Designing a minibinder against a PepSY domain-containing protein

The target was a PepSY domain-containing protein from Sulfitobacter, or possibly one domain of it: MPHKFTALAASLLIAPTALFAQETAPEAERVSMSQAIKAAQSSIDGGVLEAEIETEGDALVYEIDLVRGEAVYEVTVNAATGEVISQSEEQLTSFLSGLFQEDELRAAGTSRDVLMKALAELEGQDGTRIEELSLDDEDDRMVYEVELTDATGEREVLIDASTGEITQDD

The starting minibinder was: MTEIEEGKLRLAKLGQGLPPEKHGELGKRLIAAYDRAVASGDVTVKELTDEYVEIFKEVFPDATFLYVPLFKMIMRNLLKAIEKEQ

Computed backbone of the complex, before any changes:
């Protein structure tokens, strides 16, 4: 069984870099990403693995993945109201745990305070909205890669998961 | 081991938890999406990753929700690694 996905991955290795002009969707009034994460964490008190704003049917929602103990939760938050709509739970077997990057689950759990401070700092900047963040290994460090929109358009920043230091990821 | 080799191993490991009879369909659809992105010349890593995630959800609608963010991270990192090697 081990070689079925290997054929898949081989085709991806020869890709050149491509860019689209990204259309920035106008945003109606919505709660901030940090408000949505706080709402999700009041329901499931876990560390953030990933969070993003999405359209689900006709509604704008935040989908937030939290790890707590030996489980991961997906919490859906209404972006207009900040209310938790739903949540799902997946127990972490040894197989599923092994799919995460080294230290990822631990870093999600230990980064809560530094992440929330960094998000508040970013959101305090005029016209800045956070669209997505996900925990990733960048040069042997756990960071949150953050996609945001401000007056200049869309850009990416990194938040060090240990210190909360914000750097540009141009 | 290179970042691309690491990503391939992670993708293979993820596939061990998914129905093997659908692996070929996933592969064909991801290759087609990649080829369209290359031909366009205007597709970002984020946009192609998002398309990959939609394909994954269609091919494996019964996978538990956790497979989606894991697949997304693996594929985004693979595409970034490919971009960096160029």
């Amino acid at each position: 069984m081990p070689h079925k996905f290997t054929a898949l991955a081989a085709s991806l290795l020869i890709a050149p870099t491509a860019l689209f002009a990204q259309e920035t969707a106008p945003e109606a009034e919505r709660v901030s990403m940090s408000q949505a994460i706080k709402a999700a964490q009041s329901s499931i008190d876990g560390g953030v693995l990933e969070a993003e704003i999405e359209t689900e049917g006709d509604a704008l929602v935040y989908e937030i993945d939290l790890v707590r103990g030996e489980a991961v939760y997906e919490v859906t938050v209404n972006a207009a109201t900040g209310e938790v709509i739903s949540q799902s739970e997946e127990q972490l077997t040894s197989f599923l745990s092994g799919l995460f990057q080294e230290d990822e689950l631990r870093a999600a759990g230990t980064s809560r305070d530094v992440l929330m401070k960094a998000l508040a700092e970013l959101e305090g900047q005029d016209g800045t909205r956070i669209e997505e963040l996900s925990l990733d290994d960048e040069d042997d460090r756990m960071v949150y890669e953050v996609e945001l929109t401000d007056a200049t358009g869309e850009r990416e920043v990194l938040i060090d998961a240990s210190t909360g230091e914000i750097t540009q990821d141009d | 081991m290179t970042e691309i080799e690491e990503g391939k191993l992670r993708l293979a490991k993820l596939g061990q938890g998914l129905p093997p009879e659908k692996h070929g369909e996933l592969g064909k659809r991801l290759i087609a999406a990649y080829d369209r992105a290359v031909a366009s010349g205007d597709v970002t890593v984020k946009e192609l990753t998002d398309e990959y995630v939609e394909i994954f959800k269609e091919v494996f609608p019964d996978a538990t929700f956790l497979y989606v963010p894991l697949f997304k991270m693996i594929m985004r990192n693979l595409l970034k690694a490919i971009e960096k090697e160029q």

Every structure and outcome here was a computational prediction, not a laboratory measurement.

1. The binder substitutions Gln16Arg and Val38Ala scored below the starting design, which remained the baseline. Gln16, in helix 1, had rested against target Phe95, whereas arginine only grazed it and the binder shifted. Position 38, in helix 2, had no lasting target contact either way.

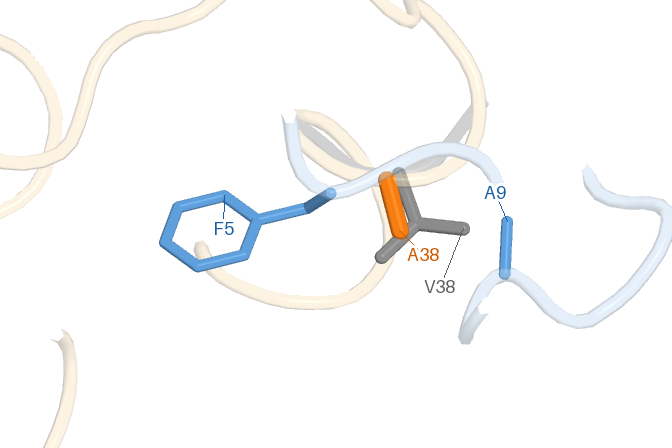
Val38Ala near target Phe5 and Ala9, with the old binder overlaid on the new pose, the old side chain gray, the new one orange and target residues blue. Dashes in these pictures mark polar contacts in a single prediction; the discussion ignores those that don't recur across predictions.

2. With Pro69Tyr and Asn77Phe, both in helix 4, computed binding rose sharply, and this mutant became the baseline. Proline had only brushed the target; tyrosine packed against target Leu49, Glu50 and Phe100 and hydrogen-bonded to Glu104. Position 77 gave up a hydrogen bond to target Asp136, but in the shifted pose binder Arg76 and Lys80 gained salt bridges. Removing proline may also have steadied the helix, though neither substitution was tested alone.

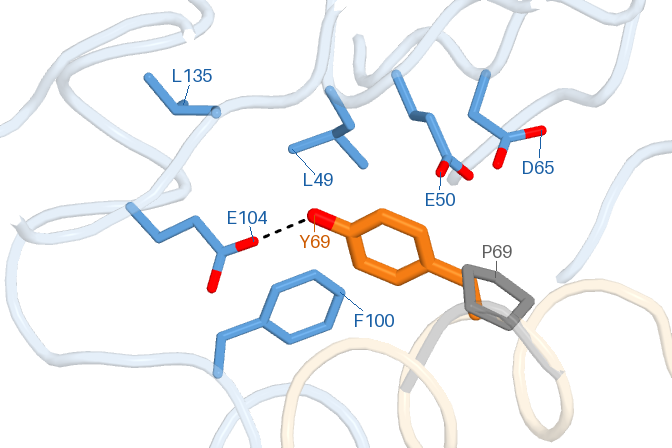
Pro69Tyr among target Leu49, Glu50, Phe100 and Glu104, with the old binder overlaid on the new pose.

3. Tyr69Leu with Glu83Lys scored above the baseline, and both were carried forward. Leucine lost the hydrogen bond to target Glu104 and settled against Glu50 and Asp65 as the binder moved. Position 83, further along helix 4, made no stable contact, but a positive charge there may have suited this acidic target from a distance.

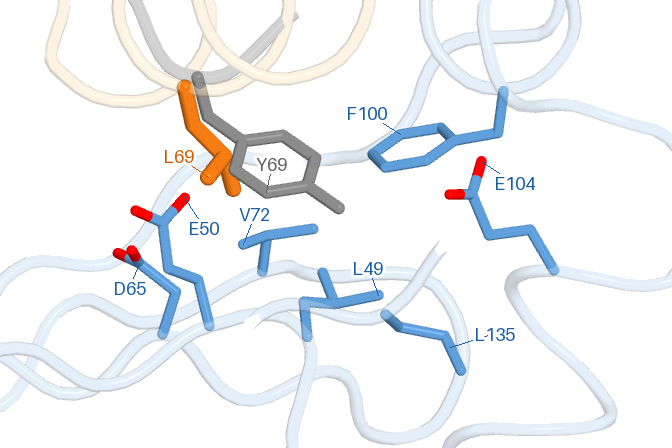
Tyr69Leu beside target Glu50, Asp65, Phe100 and Glu104.

4. Phe65Ile and Lys72Arg, in helix 4, sent computed binding far down. The Phe65 ring had covered target strand residues Val72 to Glu74 and Ser88 to Glu90; isoleucine reached only the latter stretch. Binder Lys72 had formed salt bridges with target Glu50, Glu52 and Glu132, while arginine kept only Glu50. Preserving hydrophobicity and charge was apparently not enough.

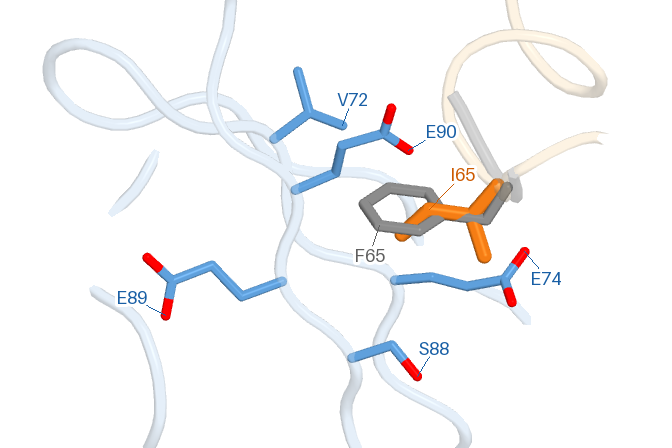
Phe65Ile against target Val72, Glu74 and Ser88 to Glu90, with the old binder superimposed on the new pose.

5. The mutant carrying Lys13Thr and Leu69Tyr scored below the baseline. Threonine, in helix 1, kept lysine's contact with target Leu99 and added Phe95. Tyrosine recovered its earlier contacts, while binder Arg76 traded target Glu132 for Asp136. The larger ring may have pushed helix 4 into a less favorable position.

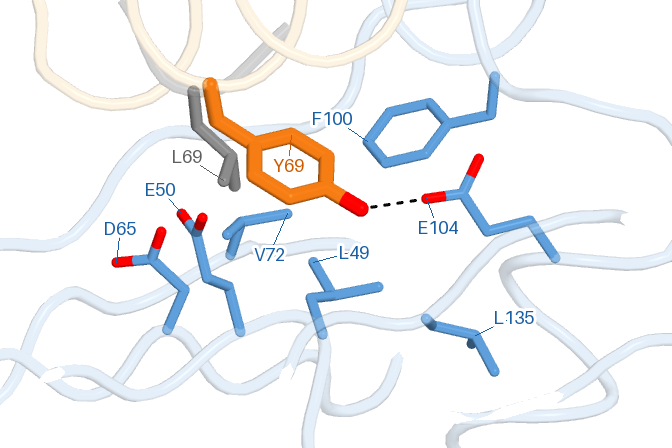
Leu69Tyr with target Leu49, Glu50, Phe100 and Glu104.

6. After Arg10Glu and Lys72Arg, computed binding fell steeply. Arg10, in helix 1, had hydrogen-bonded to the backbone of target Leu99 and leaned on Gln101. The mutant could not be placed reliably, so its contacts were unknown. Glutamate cannot donate that hydrogen bond, but Lys72Arg had also appeared in an earlier large loss.

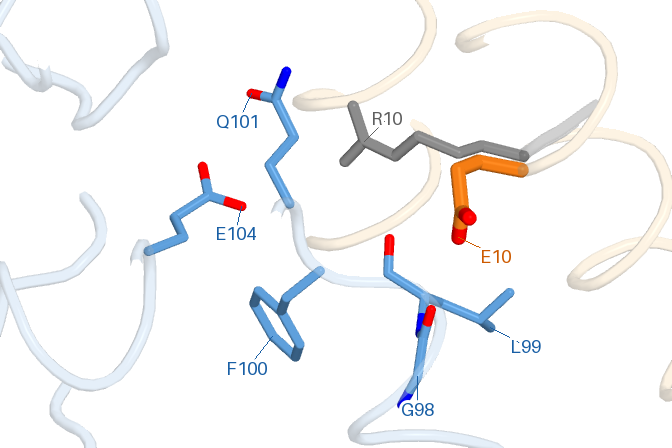
Arg10Glu near target Leu99, Phe100 and Gln101, with the mutant overlaid on the earlier pose.

7. Glu3Arg and Glu51His left computed binding essentially unchanged and were not kept. In helix 1, Glu3 had sat near the like charge of target Asp139, whereas arginine formed salt bridges with Asp137 and Asp140. Position 51, in helix 3, stayed out of steady contact. The contacts did not explain why better charge pairing brought no gain.

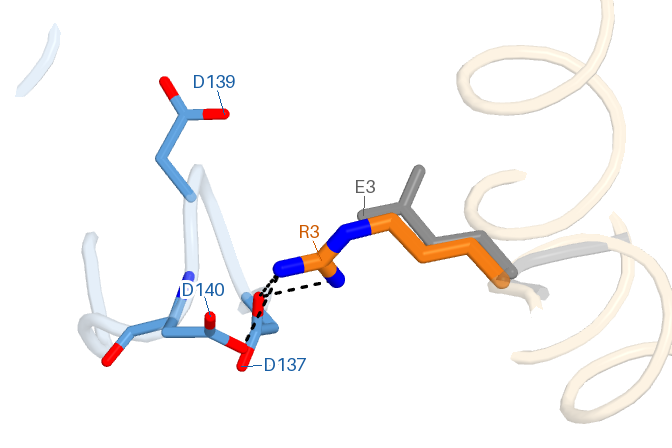
Glu3Arg beside target Asp137, Asp139 and Asp140, with the old binder overlaid on the new pose.

8. Combining Gly24Ser with Leu70Phe drove computed binding sharply down. Leu70, in helix 4, had nestled against target Leu99 and Phe100. Phenylalanine also reached Leu92 and Leu96, but the binder shifted and its Arg76 lost target Glu132. The added bulk may have cost more than it gained, although position 24, without steady target contact, could have affected helix 2.

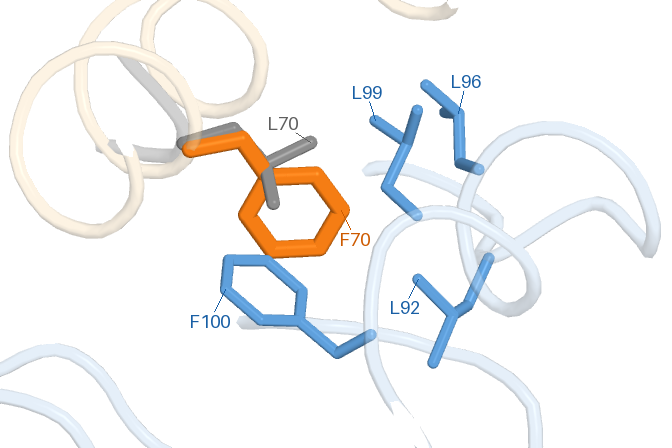
Leu70Phe among target Leu92, Leu96, Leu99 and Phe100.

9. Phe65Met with Leu70His scored far below the baseline. Methionine retained most of the ring's partners but lost target Tyr73, and histidine still touched target Leu99 and Phe100. Binder Arg10 lost its hydrogen bond as the pose moved. A flexible chain may have been a poor replacement for a flat ring, and polar histidine a poor match for hydrophobic neighbors.

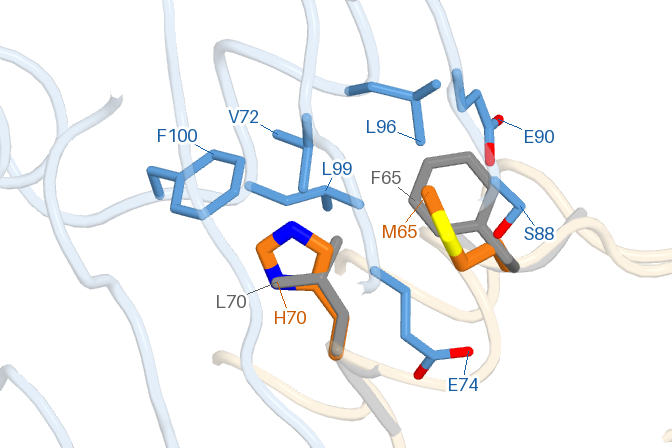
Phe65Met and Leu70His near target Val72, Glu90, Leu99 and Phe100, with the old binder overlaid on the new pose.

10. When Leu69Tyr was paired with Arg76Val, computed binding dropped steeply. Tyrosine made its familiar contacts, but valine, in helix 4, gave up arginine's salt bridges to target Glu50 and Glu132 and only skimmed Asp136. Mutant 5 had also carried Tyr69 and lost less, which suggested that Arg76 mattered.

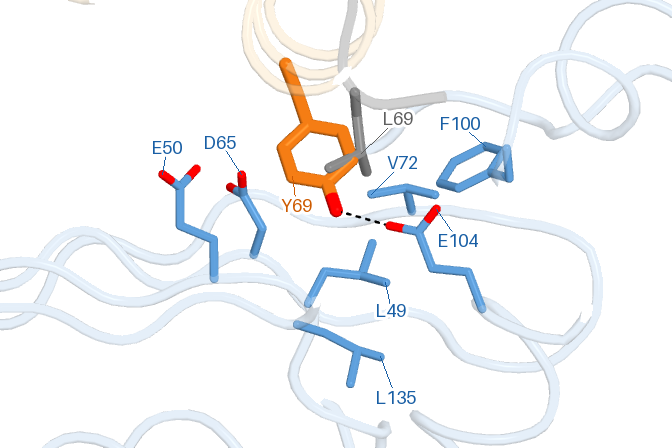
Leu69Tyr surrounded by target Leu49, Glu50, Asp65, Phe100 and Glu104.

11. Leu66Arg and Leu70Tyr put the design far below the baseline. No dependable pose emerged. In helix 4, Leu66 had lain against target Val72, Glu90, Leu96 and Phe100, a turn from binder Leu70. This largely hydrophobic patch probably accommodated the new charge, the larger ring, or both, poorly.

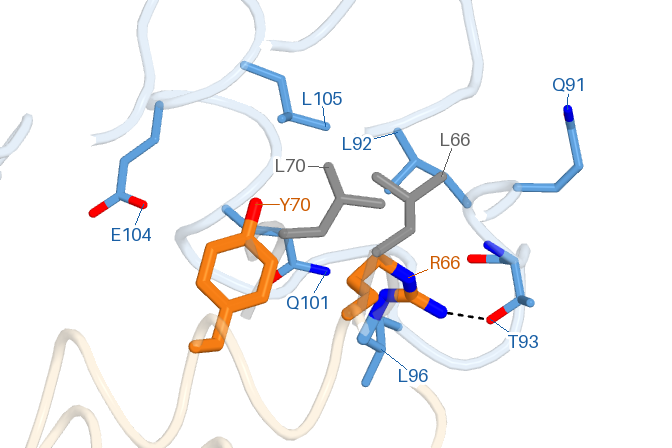
Leu66Arg and Leu70Tyr with target Leu92, Leu96, Gln101 and Glu104.

12. For Thr64Ser with Lys72Ala, computed binding went far down. Thr64, in the loop before helix 4, had packed against and hydrogen-bonded to target Glu90; serine held neither contact despite its hydroxyl. Alanine lost all of lysine's salt bridges, and binder Arg76 also let go of target Glu132. Either substitution could have been costly.

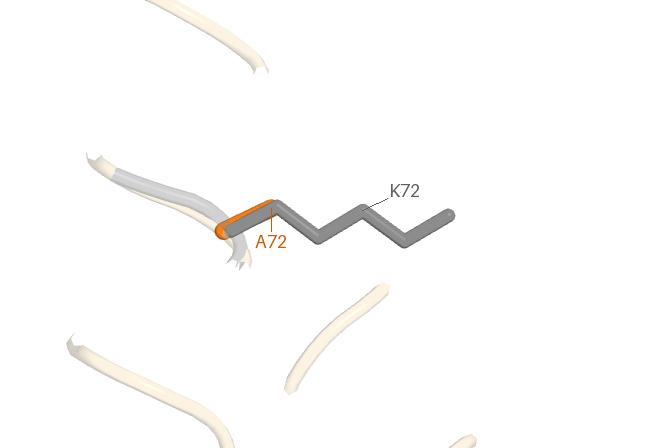
Lys72Ala, with the old binder overlaid on the new pose and no target residue near enough to draw.

13. Arg10Lys and Tyr67Gln lowered computed binding. Lysine hydrogen-bonded to the target backbone at Phe100 instead of Leu99. In helix 4, glutamine lost tyrosine's packing against target Leu96, and binder Leu66 lost that contact too, so thinner hydrophobic coverage may have contributed.

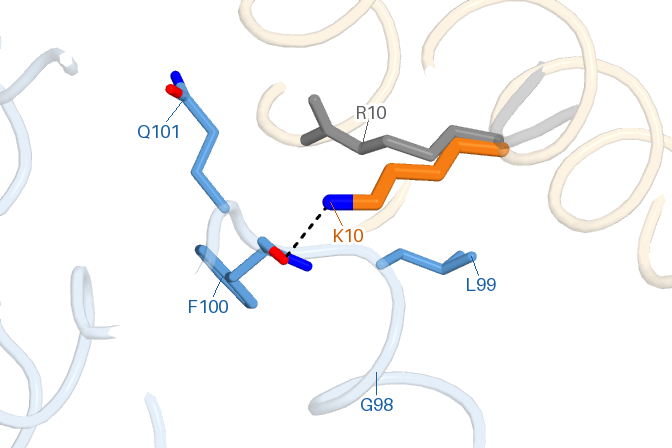
Arg10Lys beside target Gly98 to Gln101, with the old binder superimposed on the new pose.

14. The Arg10Ser and Gln16Met mutant scored below the baseline. Methionine preserved glutamine's contact with target Phe95, but serine scarcely reached Leu99 and lost both the backbone hydrogen bond and the Gln101 contact. The shorter reach at position 10 seemed the likelier cause.

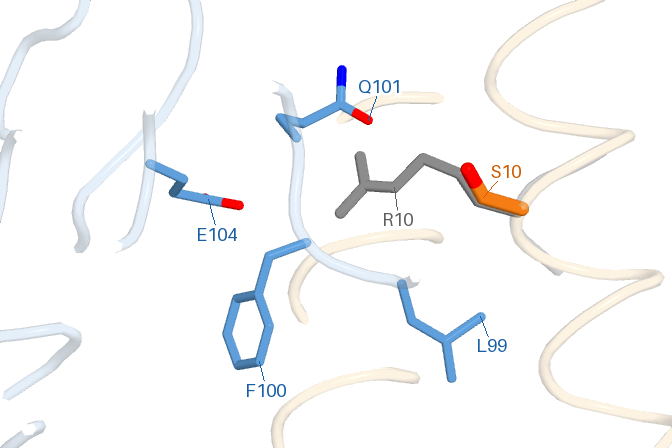
Arg10Ser near target Leu99, Phe100 and Gln101.

15. With Arg10Met and Phe65Asp, computed binding fell a long way. Methionine still touched target Gln101 but could not supply the hydrogen bond to Leu99. Aspartate gave up the ring's broad packing and placed a negative charge beside target Glu74, probably adding repulsion.

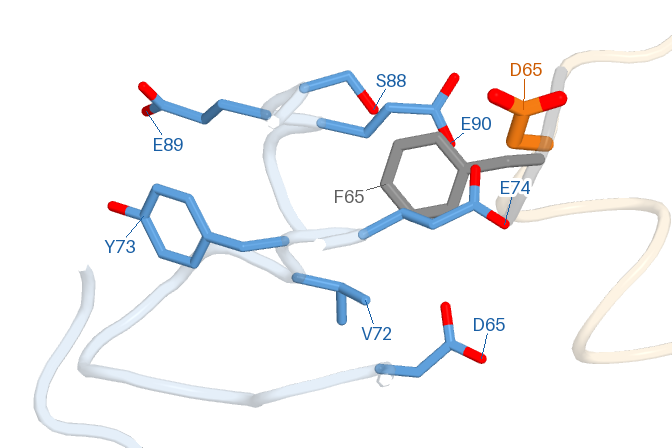
Phe65Asp facing target Val72 to Glu74 and Ser88 to Glu90.

16. Arg36Pro together with Lys46Leu scored far below the baseline, and the binder's placement became uncertain. Lys46, in helix 3, had touched target Glu147 and formed a salt bridge with Glu132, which leucine cannot make. Arg36 had no regular target contact, but proline may have disrupted helix 2.

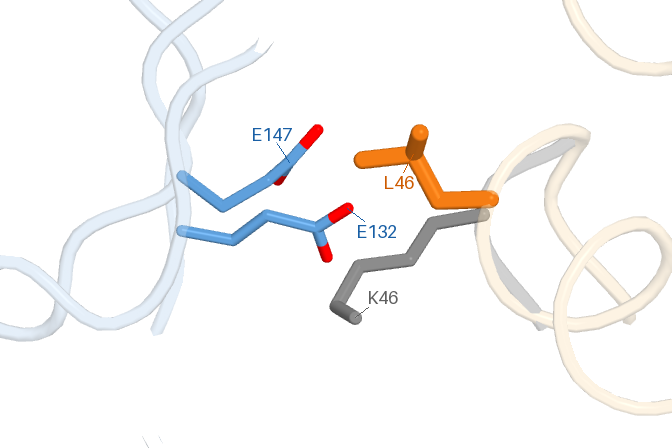
Lys46Leu near target Glu132 and Glu147, with the mutant overlaid on the earlier pose.

17. Phe77Asn and Lys84Arg, in helix 4, scored about level with the baseline and were not adopted. Asparagine exchanged packing against target Gln101 for a hydrogen bond to Asp136, and position 84 moved its salt bridge from target Asp139 to Glu138. This hinted that Phe77 was dispensable, unless the two effects cancelled.

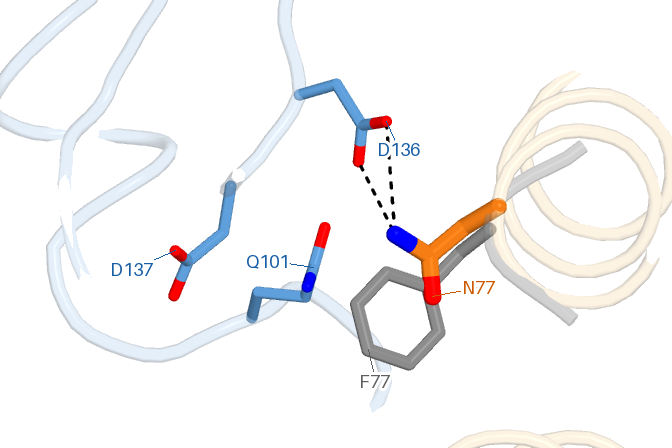
Phe77Asn with target Gln101, Asp136 and Asp137.

The best design was mutant 3, which carried Pro69Leu, Asn77Phe and Glu83Lys relative to the start and scored far above it, with a confidently predicted interface: MTEIEEGKLRLAKLGQGLPPEKHGELGKRLIAAYDRAVASGDVTVKELTDEYVEIFKEVFPDATFLYVLLFKMIMRFLLKAIKKEQ

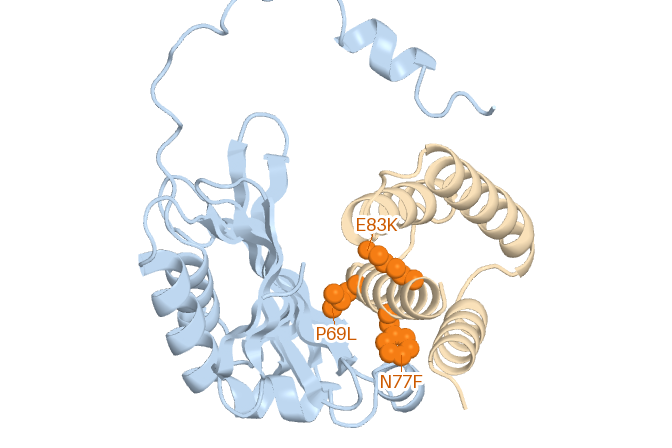
The final complex, with the target pale blue, the binder pale orange and side chains changed from the start as orange spheres.

The predictions favored a binder whose helix 4 met two kinds of target surface. One called for nonpolar packing: an aromatic ring at binder position 65 across the strands, with Leu66, Tyr67 and Leu70 against the patch formed by target Leu96, Leu99 and Phe100. The other was acidic and called for positive charge: binder Lys46, Lys72 and Arg76 around target Glu50, Glu52 and Glu132, with binder Lys80 and Lys84 pairing further along. Between them, designs with leucine at 69 scored above those with tyrosine or proline. Binder Arg10 and Thr64 added hydrogen bonds to the target's Leu99 backbone and Glu90, respectively.

Because substitutions came in pairs, each preference remained an inference. The predictions argued against replacing Phe65 or Arg10, putting bulkier or polar groups at 66 and 70, removing the central positive charges, and introducing proline into a helix. Even arginine in place of Lys72 appeared only in mutants whose computed binding fell sharply.